A glutamine in a loop between helices is the landmark of this site on a bacterial Xre family DNA-binding protein. The starting antibody Fv hydrogen bonds to it through the light chain, while the heavy chain covers the preceding helix. Every structure and outcome here is a prediction, with no binding measurements behind it.

Target: MPGKIGNHIRQLRFAHGQMTQEALAQAVGITRQTVIALEAERYAPSLDLALRLAAEFGIGVDRVFFRRDADGMPPAPLPTEPTT

Starting Fv: VH: QVQLVQSGAEVKKPGASVKVSCKASGYTISIDIIHWVRQAPGQGLEWMGTILPVLGITNYAQKFQGRVSMTRDTSTSTVYMELSSLRYEDTAVYYCARIGLGYTDSGGDSDLEVEDYWGQGTLVTVSS VL: QSVLTQPASVSGSPGQSITISCTGTSSGDGGYFDDSWYQQHPGKAPKLMIYEDNERQSGVSSRFSGSKSGNTASLTISGLQAEDEADYYCFSSVKNKDMVFGGGTKLTVL

Predicted structure:
Amino acid sequence: MPGKIGNHIRQLRFAHGQMTQEALAQAVGITRQTVIALEAERYAPSLDLALRLAAEFGIGVDRVFFRRDADGMPPAPLPTEPTT
Amino acid sequence: QVQLVQSGAEVKKPGASVKVSCKASGYTISIDIIHWVRQAPGQGLEWMGTILPVLGITNYAQKFQGRVSMTRDTSTSTVYMELSSLRYEDTAVYYCARIGLGYTDSGGDSDLEVEDYWGQGTLVTVSS
Amino acid sequence: QSVLTQPASVSGSPGQSITISCTGTSSGDGGYFDDSWYQQHPGKAPKLMIYEDNERQSGVSSRFSGSKSGNTASLTISGLQAEDEADYYCFSSVKNKDMVFGGGTKLTVL
């Protein structure tokens, strides 16, 4: 759990119009089953796939994917991020 | 016991702004989806926008673009919705709704339960 | 913008099954977005009943079921009971991730 690659894919889909797993899969050229596995954290994506997923949500890859800390939690946001 | 408590009722004049708060207790809101939904008297539900507090990402209904701002303060587990340039037709009850997506850190599959929690609603009345 | 269309009202007797429809615009969204259904009793906040087209929230009776065919989502309530009398709203995206509630359907249990 600590050091595992987590993600916000499910939250991002829901925040982006309740996008289906199938629609995301088609947009980035993978299967729906692979999206399910990513959301369940069953494996970490390749860098290429991670970049394609981030591009689909229009945000940096570091905002979609993160390494879990010692408590299994997402790390704090990077200090260079704008606040509004 | 999860609870969302909204700020109290407000009376505003046309052209003013209103800022409604929604404070979560019993959990951290940073990983959940928050919708803002309003309901004019005797009318249906109207989606205003969504905030994902962990990232500060917002998605506003096209109707409210330019007039609505949704923000968060993760240190107080509070989200805010501000509506500017108020009109008489903005008179409504404003709700915050948390959609909990059932995070798992054990590699579970897609059977995670979704739960919703609603604030009590905030009546905003726009009158001269 | 596209509007989700629901009948204004439906009615049924205790024990019957009823179905509430929710139809997108003529252009449809082709299954790119999930539908959800909310129940609202008078004077109360809404409650999520169905998400991801057909998944029930865990506290929701199995009498409630959701389905989707083409551009139409449906909420079916079997074994109708007096407490089911409420307003029901579908919720989905229409275009460019612009989410919208349907106009709402008042269910009357006779």

H: and L: mark heavy and light chain residues, numbered sequentially along each chain; unprefixed residues are the target's. Each step edits the template, the best design so far.

## Step 1: H:101 and L:99

H:Leu101 goes to Phe and L:Met99 to Phe. The leucine lies against Arg10, Gln11 and Phe14, and the methionine against Gly17. If these edits are engineered in, the target is predicted to find the binder a far looser partner.

L:Phe99 reaches Gln18, but H:Phe101 loses Gln11 and the backbone hydrogen bond to Arg10. The binder shifts, shedding bonds to Ala15, Gln18 and Thr20, perhaps because it cannot seat both rings together.

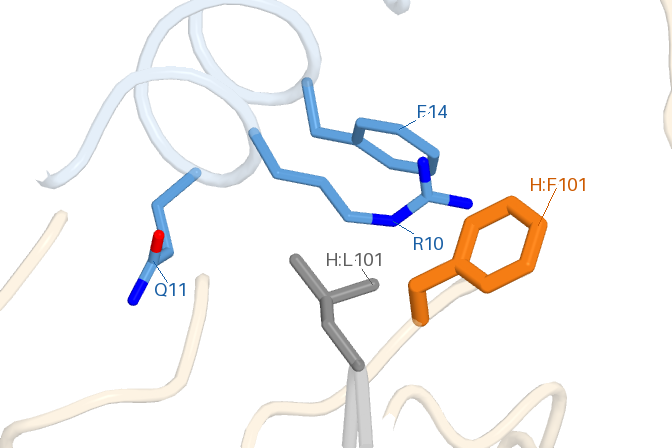
H:Leu101 to Phe beside Arg10, Gln11 and Phe14, with the old side chain gray, the new one orange and target residues blue. The close-ups each come from a single predicted structure, whose polar contacts are dashed; the text follows the consensus of the predictions, so the two can differ.

## Step 2: H:109, L:36 and L:93

H:Asp109, with no lasting contact, goes to Gln. L:Ser36 and L:Ser93, hydrogen bonded to Gln18 and the Gly17 backbone respectively, both go to Tyr. This binder should bind less avidly than the template, by prediction.

L:Tyr36 still bonds to Gln18, but L:Tyr93 merely touches Gly17, and CDR-L1 loses bonds to Gln18 and Thr20. The rings probably crowd this loop.

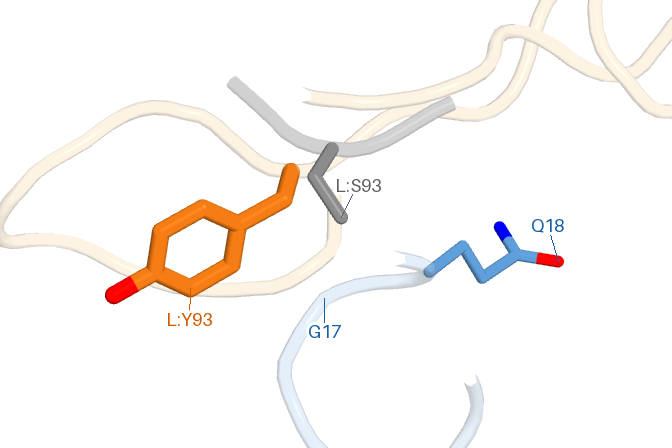
L:Ser93 to Tyr beside Gly17 and Gln18.

## Step 3: H:103 and L:97

H:Tyr103, which grazes Gln11 and Arg68, goes to Leu, and L:Lys97, resting on His16, goes to Gly. Against the target, these edits make for a worse predicted binder.

H:Leu103 meets Arg10 as H:Leu101 stops packing there, and the glycine only skims Gly17. One contact seems to be traded for another while His16 is given up.

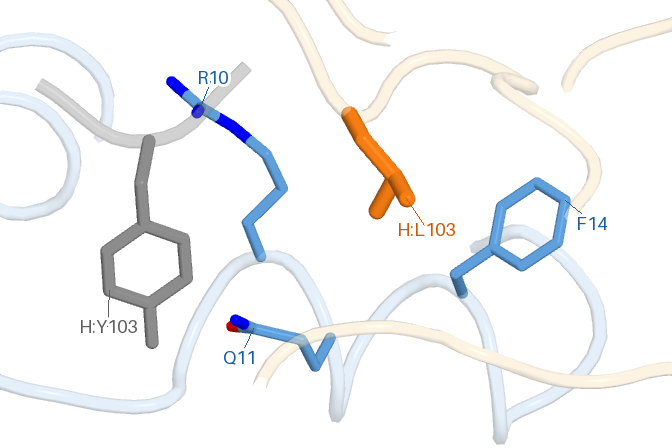
H:Tyr103 to Leu near Arg10, Gln11 and Phe14, with the old binder laid onto the new pose.

## Step 4: H:112 and CDR-L1

H:Leu112 goes to Ala, L:Gly31 to Ile, L:Tyr32 to Arg and L:Phe33 to Ile. The first two brush Arg10 and Thr20 respectively, the tyrosine pairs backbones with Thr20, and the phenylalanine covers Gly17 to Met19. With these edits, the target is expected to find a much looser partner.

No reliable bound structure emerges. Rewriting consecutive CDR-L1 residues may distort the backbone that meets Thr20.

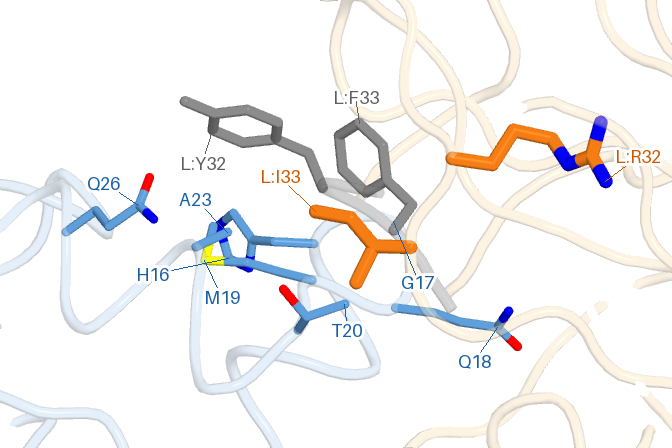
L:Tyr32 to Arg and L:Phe33 to Ile near Gly17 to Thr20, overlaid on the template's pose.

## Step 5: L:34 and L:99

L:Asp34, which touches Thr20 and bonds to Gln18 through its backbone, goes to Ser. L:Met99, against Gly17, goes to Phe. The binder with this pair should bind more avidly than the template in the model, and replaces it.

Serine keeps the backbone bonds and adds its hydroxyl to the Gln18 backbone, while L:Phe99 spans Gly17 and Gln18. This closer fit apparently outweighs losses that include L:Glu52's salt bridge to Arg10. L:Phe99 alone therefore seems unlikely to explain step 1.

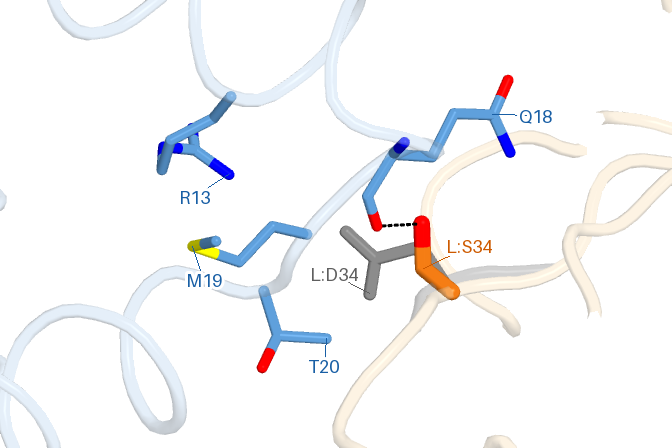
L:Asp34 to Ser beside Gln18, Met19 and Thr20.

## Step 6: H:33, H:110, H:112 and L:96

H:Ile33, against Gln11, Phe14 and Ala15, goes to Val, and H:Leu112, against Arg10, to Trp. H:Ser110 goes to Tyr and L:Asn96 to Lys, neither having had a steady partner. These edits make for a better computed binder, which becomes the template.

Valine keeps the same neighbours, and tryptophan spans Arg10 and Glu39. H:Tyr110 bonds to Lys4 and lies over Ala40 and Glu41, while L:Lys96 rests on Met19 and forms a salt bridge with Glu56. Longer side chains at the rim probably help by adding contacts without disturbing the centre.

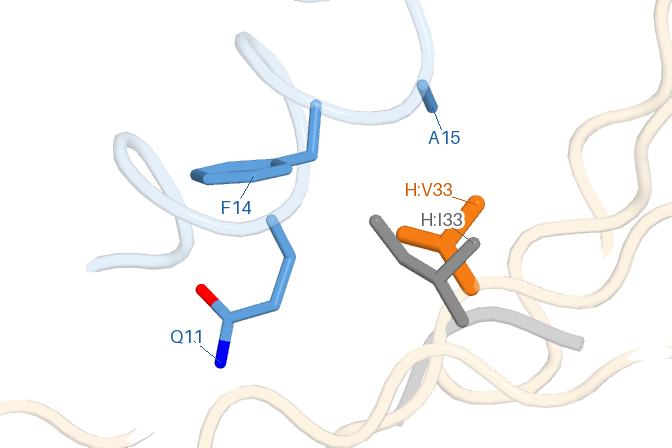
H:Ile33 to Val beside Gln11, Phe14 and Ala15.

## Step 7: H:101 and H:103

H:Leu101, against Arg10, Gln11 and Phe14, goes to Phe, and the now disengaged H:Tyr103 to Arg. If both are introduced, the target is predicted to find an essentially unchanged partner, so the template stays.

The ring keeps leucine's neighbours, so it can fit in this setting. The arginine sits near the like charge of Arg68, and neither edit gains an evident partner.

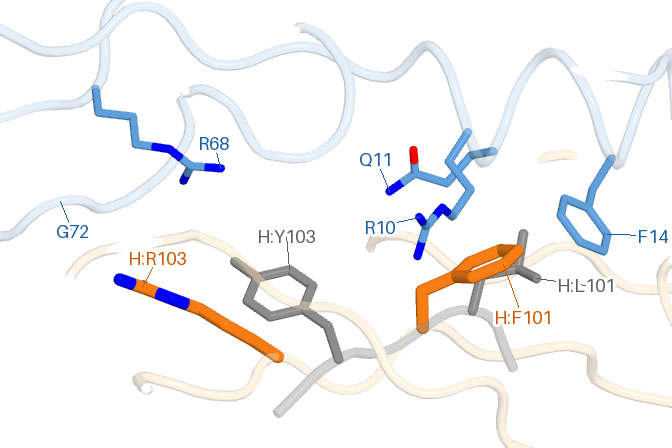
H:Leu101 to Phe and H:Tyr103 to Arg near Arg10, Gln11, Phe14 and Arg68.

## Step 8: CDR-L1 and L:96

L:Tyr32 goes to Phe and L:Lys96 to His; both old side chains bond to Glu56. L:Ser34 goes to Gly and L:Ser36 to Tyr; both serines bond to Gln18. This binder is expected to bind far less avidly than the template.

Its placement is too uncertain to read. Weakening the polar links to Gln18 and Glu56 together is a plausible cause.

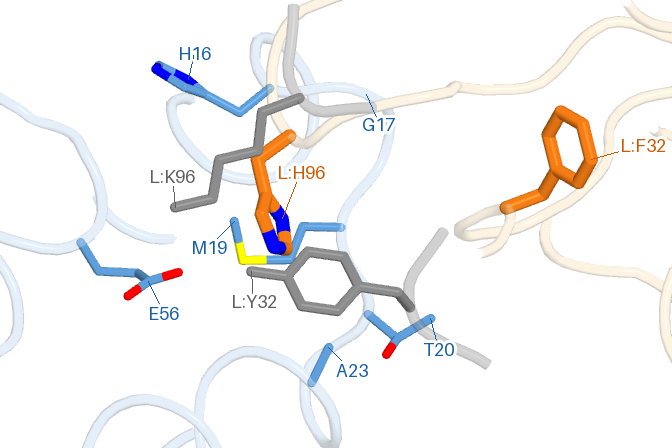
L:Tyr32 to Phe and L:Lys96 to His near Met19, Thr20 and Glu56, overlaid on the template's pose.

## Step 9: H:55, L:30 and L:31

H:Leu55, nestled among His8, Leu12 and Arg63, goes to Phe. L:Gly30, without a partner, goes to Asn, and L:Gly31, whose backbone bonds to Thr20, to Asp. The edits make for a much worse predicted binder.

The Thr20 bond survives, but H:Phe55 leaves His8 and Leu12 for Ile59, staying by Arg63, and the binder moves. The ring may fit leucine's niche poorly.

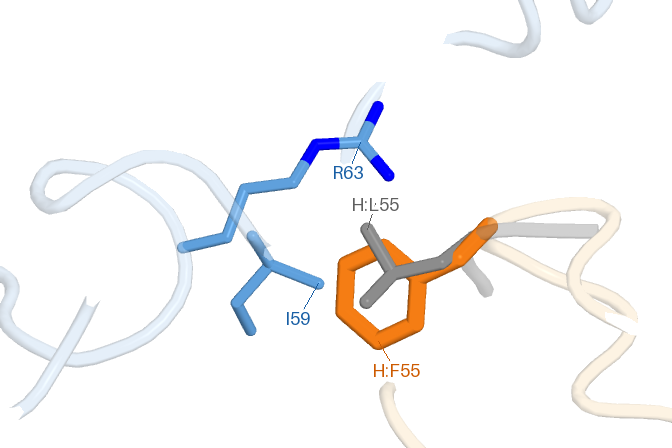
H:Leu55 to Phe beside Ile59 and Arg63, with the old binder laid onto the new pose.

## Step 10: H:101, H:103 and L:34

H:Leu101, covering Arg10, Gln11 and Phe14, goes to Ser, the idle H:Tyr103 to Trp, and L:Ser34, bonded to Gln18, to Asn. With these in place, the target should find a far looser partner in the model.

Tryptophan reaches Arg10, but H:Ser101 retains only Phe14. L:Asn34 keeps just the backbone pairing, and L:Ser36 releases Gln18. Lost packing and lost hydrogen bonds probably both contribute.

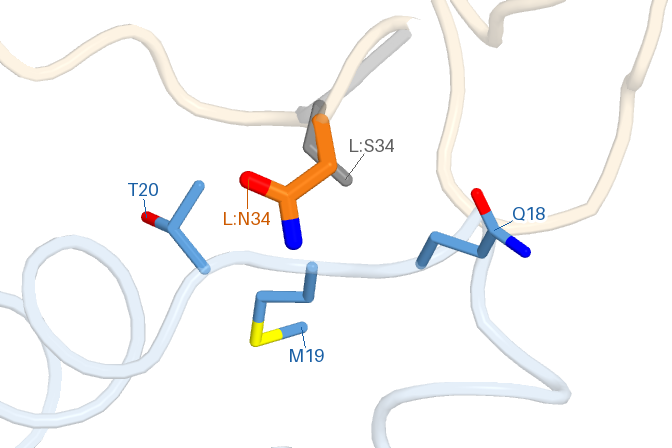
L:Ser34 to Asn beside Gln18, Met19 and Thr20.

## Step 11: H:55, H:56 and L:31

H:Leu55, among His8, Leu12 and Arg63, goes to Lys. H:Gly56, grazing Thr80 and Glu81, goes to Phe, and L:Gly31, bonded to Thr20, to Asp. This binder is predicted to bind much less avidly than the template.

No dependable complex is found. Lysine would bring positive charge near Arg63, and replacing the glycines may strain their loops.

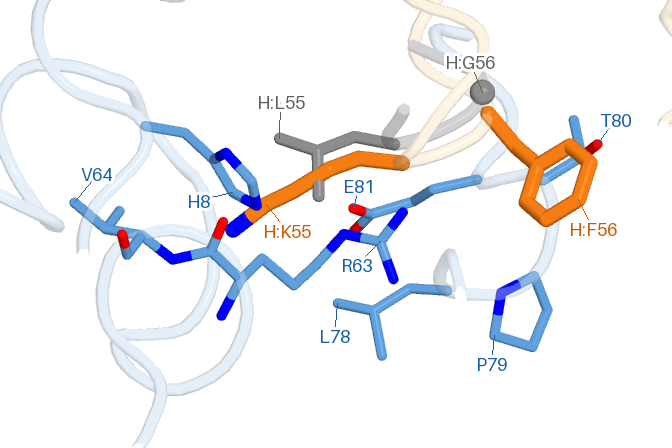
H:Leu55 to Lys and H:Gly56 to Phe near His8, Arg63, Thr80 and Glu81, overlaid on the template's pose.

## Step 12: H:33, H:57 and H:110

H:Val33, against Gln11, Phe14 and Ala15, goes to Thr, and H:Ile57, against Ile59, to Ser. H:Tyr110, touching Lys4, Ala40 and Glu41, goes to Gln. Together they make for a far worse computed binder.

The model gives no trustworthy docking. Polar replacements probably serve the hydrophobic surfaces of Phe14 and Ile59 poorly.

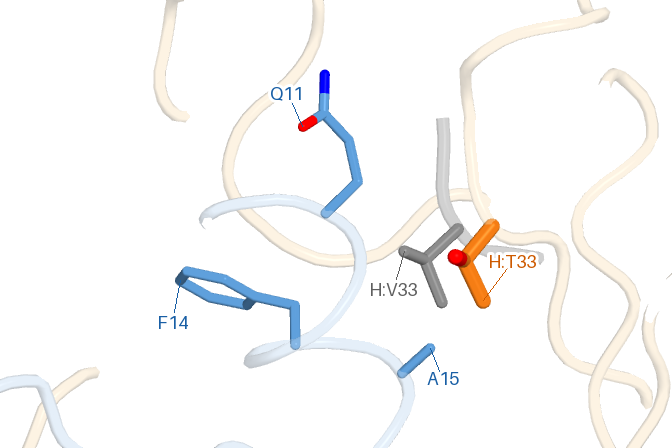
H:Val33 to Thr near Gln11, Phe14 and Ala15, overlaid on the template's pose.

## Step 13: H:33, H:109, H:110 and L:93

H:Val33, over Gln11, Phe14 and Ala15, goes to Tyr. H:Asp109, brushing Arg42, and H:Tyr110, at Lys4, Ala40 and Glu41, both go to Ser. L:Ser93, against Gly17, goes to Ala. If these are built in, the target is expected to find a much looser partner.

Alanine keeps Gly17, but H:Tyr33 holds only Ala15 and neither new serine engages. The ring seems too large and H:Ser110 too short.

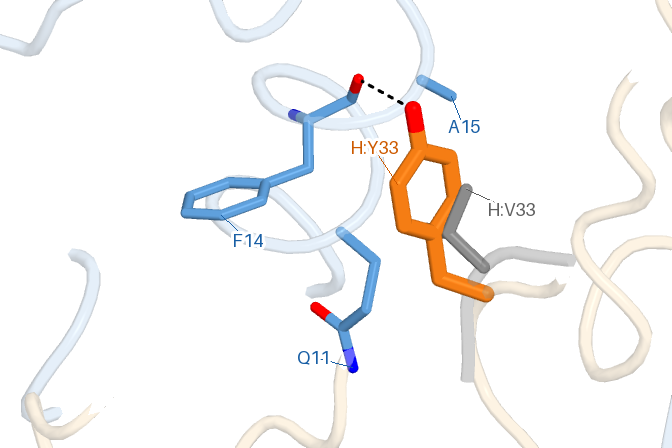
H:Val33 to Tyr near Gln11, Phe14 and Ala15.

## Step 14: H:54, H:102 and L:99

H:Val54, against His8, goes to Leu, and the uncontacted H:Gly102 to Ala. L:Phe99, over Ala15, Gly17 and Gln18, goes to Tyr. This binder should bind far less avidly than the template, by prediction.

H:Leu54 adds Pro77, and tyrosine bonds to the Phe14 and Gly17 backbones. Yet packing at Leu12, Phe14, Ala15 and Gln18 is lost, suggesting that the new bonds do not repay a poorer fit.

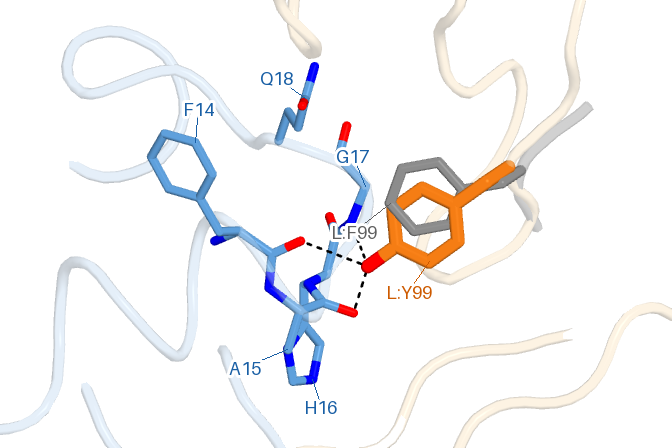
L:Phe99 to Tyr beside Phe14 to Gln18.

## Step 15: H:52, H:57, H:102 and L:30

H:Leu52, against Gln11, Leu12 and Ala15, goes to Phe, and H:Ile57, against Ile59, to His. H:Gly102 goes to Asp and L:Gly30 to His, both from positions without contacts. The set makes for a much worse predicted binder.

H:Phe52 keeps only Leu12, and the other new residues find no steady partner. Rings in CDR-H2 likely follow the surface less closely than branched side chains.

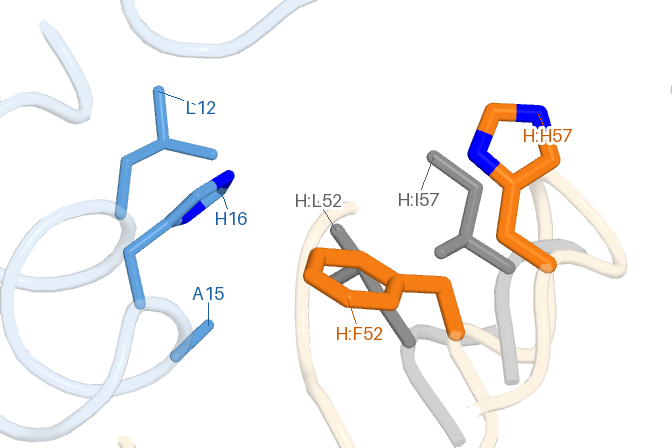
H:Leu52 to Phe and H:Ile57 to His near Leu12, Ala15 and His16, with the old binder laid onto the new pose.

## Step 16: H:33, H:55, H:99 and H:102

H:Val33, over Gln11, Phe14 and Ala15, goes to Pro, and H:Leu55, among His8, Leu12 and Arg63, to Met. H:Ile99, skimming Phe14, goes to Thr, and the free H:Gly102 to Ser. With these edits, the target is predicted to find a far looser partner.

Methionine keeps His8, Leu12 and the Arg63 bond, but proline disengages, H:Leu52 loses Gln11 and Leu12, and the binder shifts. Lost packing along the helix is the likely cause.

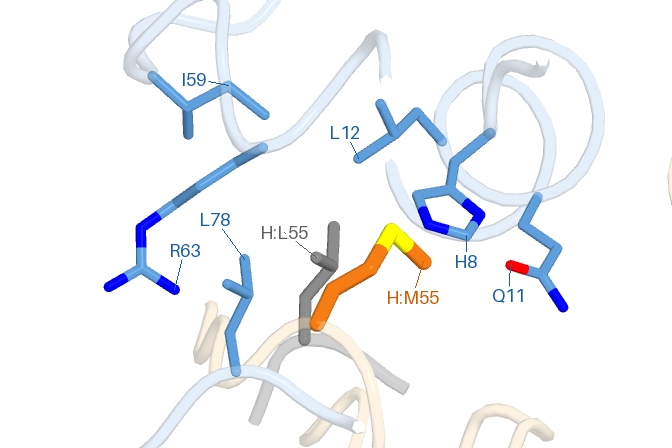
H:Leu55 to Met among His8, Gln11, Leu12 and Arg63.

## Step 17: H:110, L:32 and L:97

H:Tyr110, at Lys4, Ala40 and Glu41, goes to Arg. L:Tyr32, touching Met19, Thr20, Ala23 and Glu56, goes to Lys, and L:Lys97, on His16, to Asn. This binder is expected to bind more avidly than the template, and succeeds it.

Arginine forms a salt bridge with Glu41 and bonds to the Glu39 backbone. L:Lys32 preserves the Thr20 backbone pairing, so the ring appears dispensable. L:Asn97 only brushes His16, but L:Lys96 gains His16 and Gly17. Matching the acidic patch plausibly helps, though no edit is tested alone.

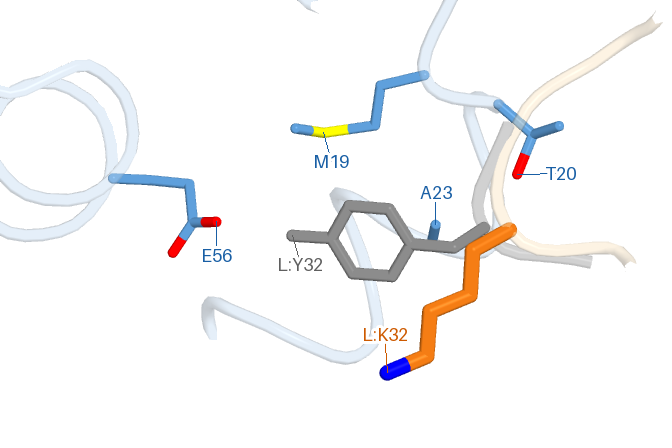
L:Tyr32 to Lys near Met19, Thr20, Ala23 and Glu56.

## Step 18: H:55 and L:91

H:Leu55, among His8, Leu12 and Arg63, goes to Trp, and L:Phe91, grazing Gln18, to Arg. The pair makes for a far worse computed binder.

Arginine bonds to Gln18, but L:Ser34 loses a bond there. Tryptophan touches Arg63 and Pro77, abandoning His8 and Leu12. As in step 9, a ring seems unable to replace leucine's packing.

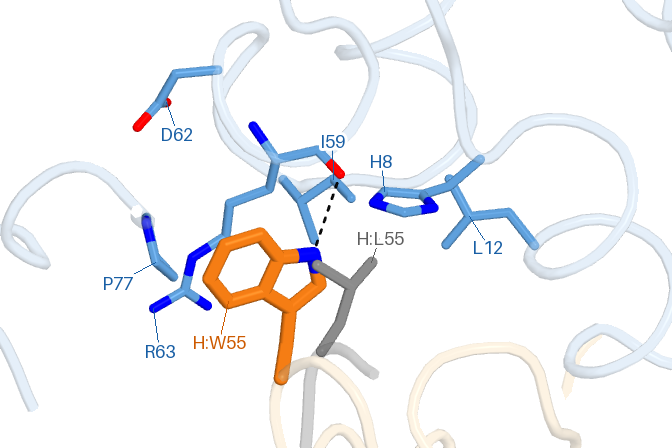
H:Leu55 to Trp near His8, Leu12, Arg63 and Pro77.

## What the target wants

The best design comes from step 17 and also carries the edits of steps 5 and 6. It is predicted to bind far better than the start, with a confidently modelled interface.

Final Fv: VH: QVQLVQSGAEVKKPGASVKVSCKASGYTISIDVIHWVRQAPGQGLEWMGTILPVLGITNYAQKFQGRVSMTRDTSTSTVYMELSSLRYEDTAVYYCARIGLGYTDSGGDRDWEVEDYWGQGTLVTVSS VL: QSVLTQPASVSGSPGQSITISCTGTSSGDGGKFSDSWYQQHPGKAPKLMIYEDNERQSGVSSRFSGSKSGNTASLTISGLQAEDEADYYCFSSVKKNDFVFGGGTKLTVL

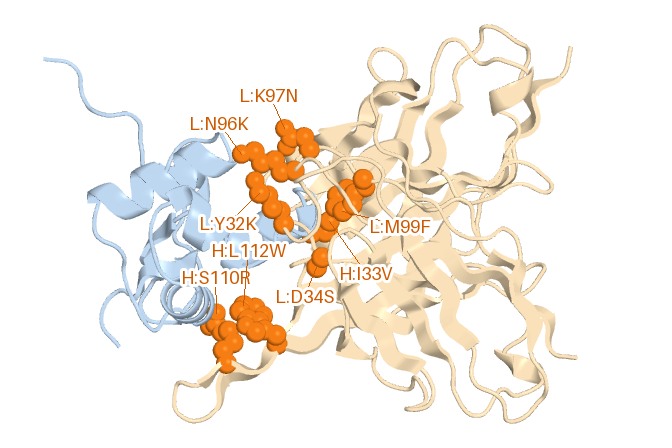
The final complex, with the target pale blue, the binder pale orange and side chains that differ from the start as orange spheres.

The predictions favor compact aliphatic side chains against the helical face from His8 to Ala15 and nearby Ile59: H:Val33, H:Leu52, H:Val54, H:Leu55, H:Ile57 and H:Leu101, with Phe tolerated at H:101 in one setting. At Gly17 to Thr20 they favor the backbone pairing of L:32 and L:34, small hydroxyl side chains at L:34 and L:36, and Phe at L:33 and L:99. At the rim they favor long side chains, with H:Arg110 meeting Glu41, L:Lys96 meeting Glu56, and H:Trp112 across Arg10 and Glu39.

They disfavor rings at H:33, H:52 and H:55, polar replacements on the hydrophobic face, and crowding around Gln18. Edits always come in groups here, so each single-position preference remains an inference.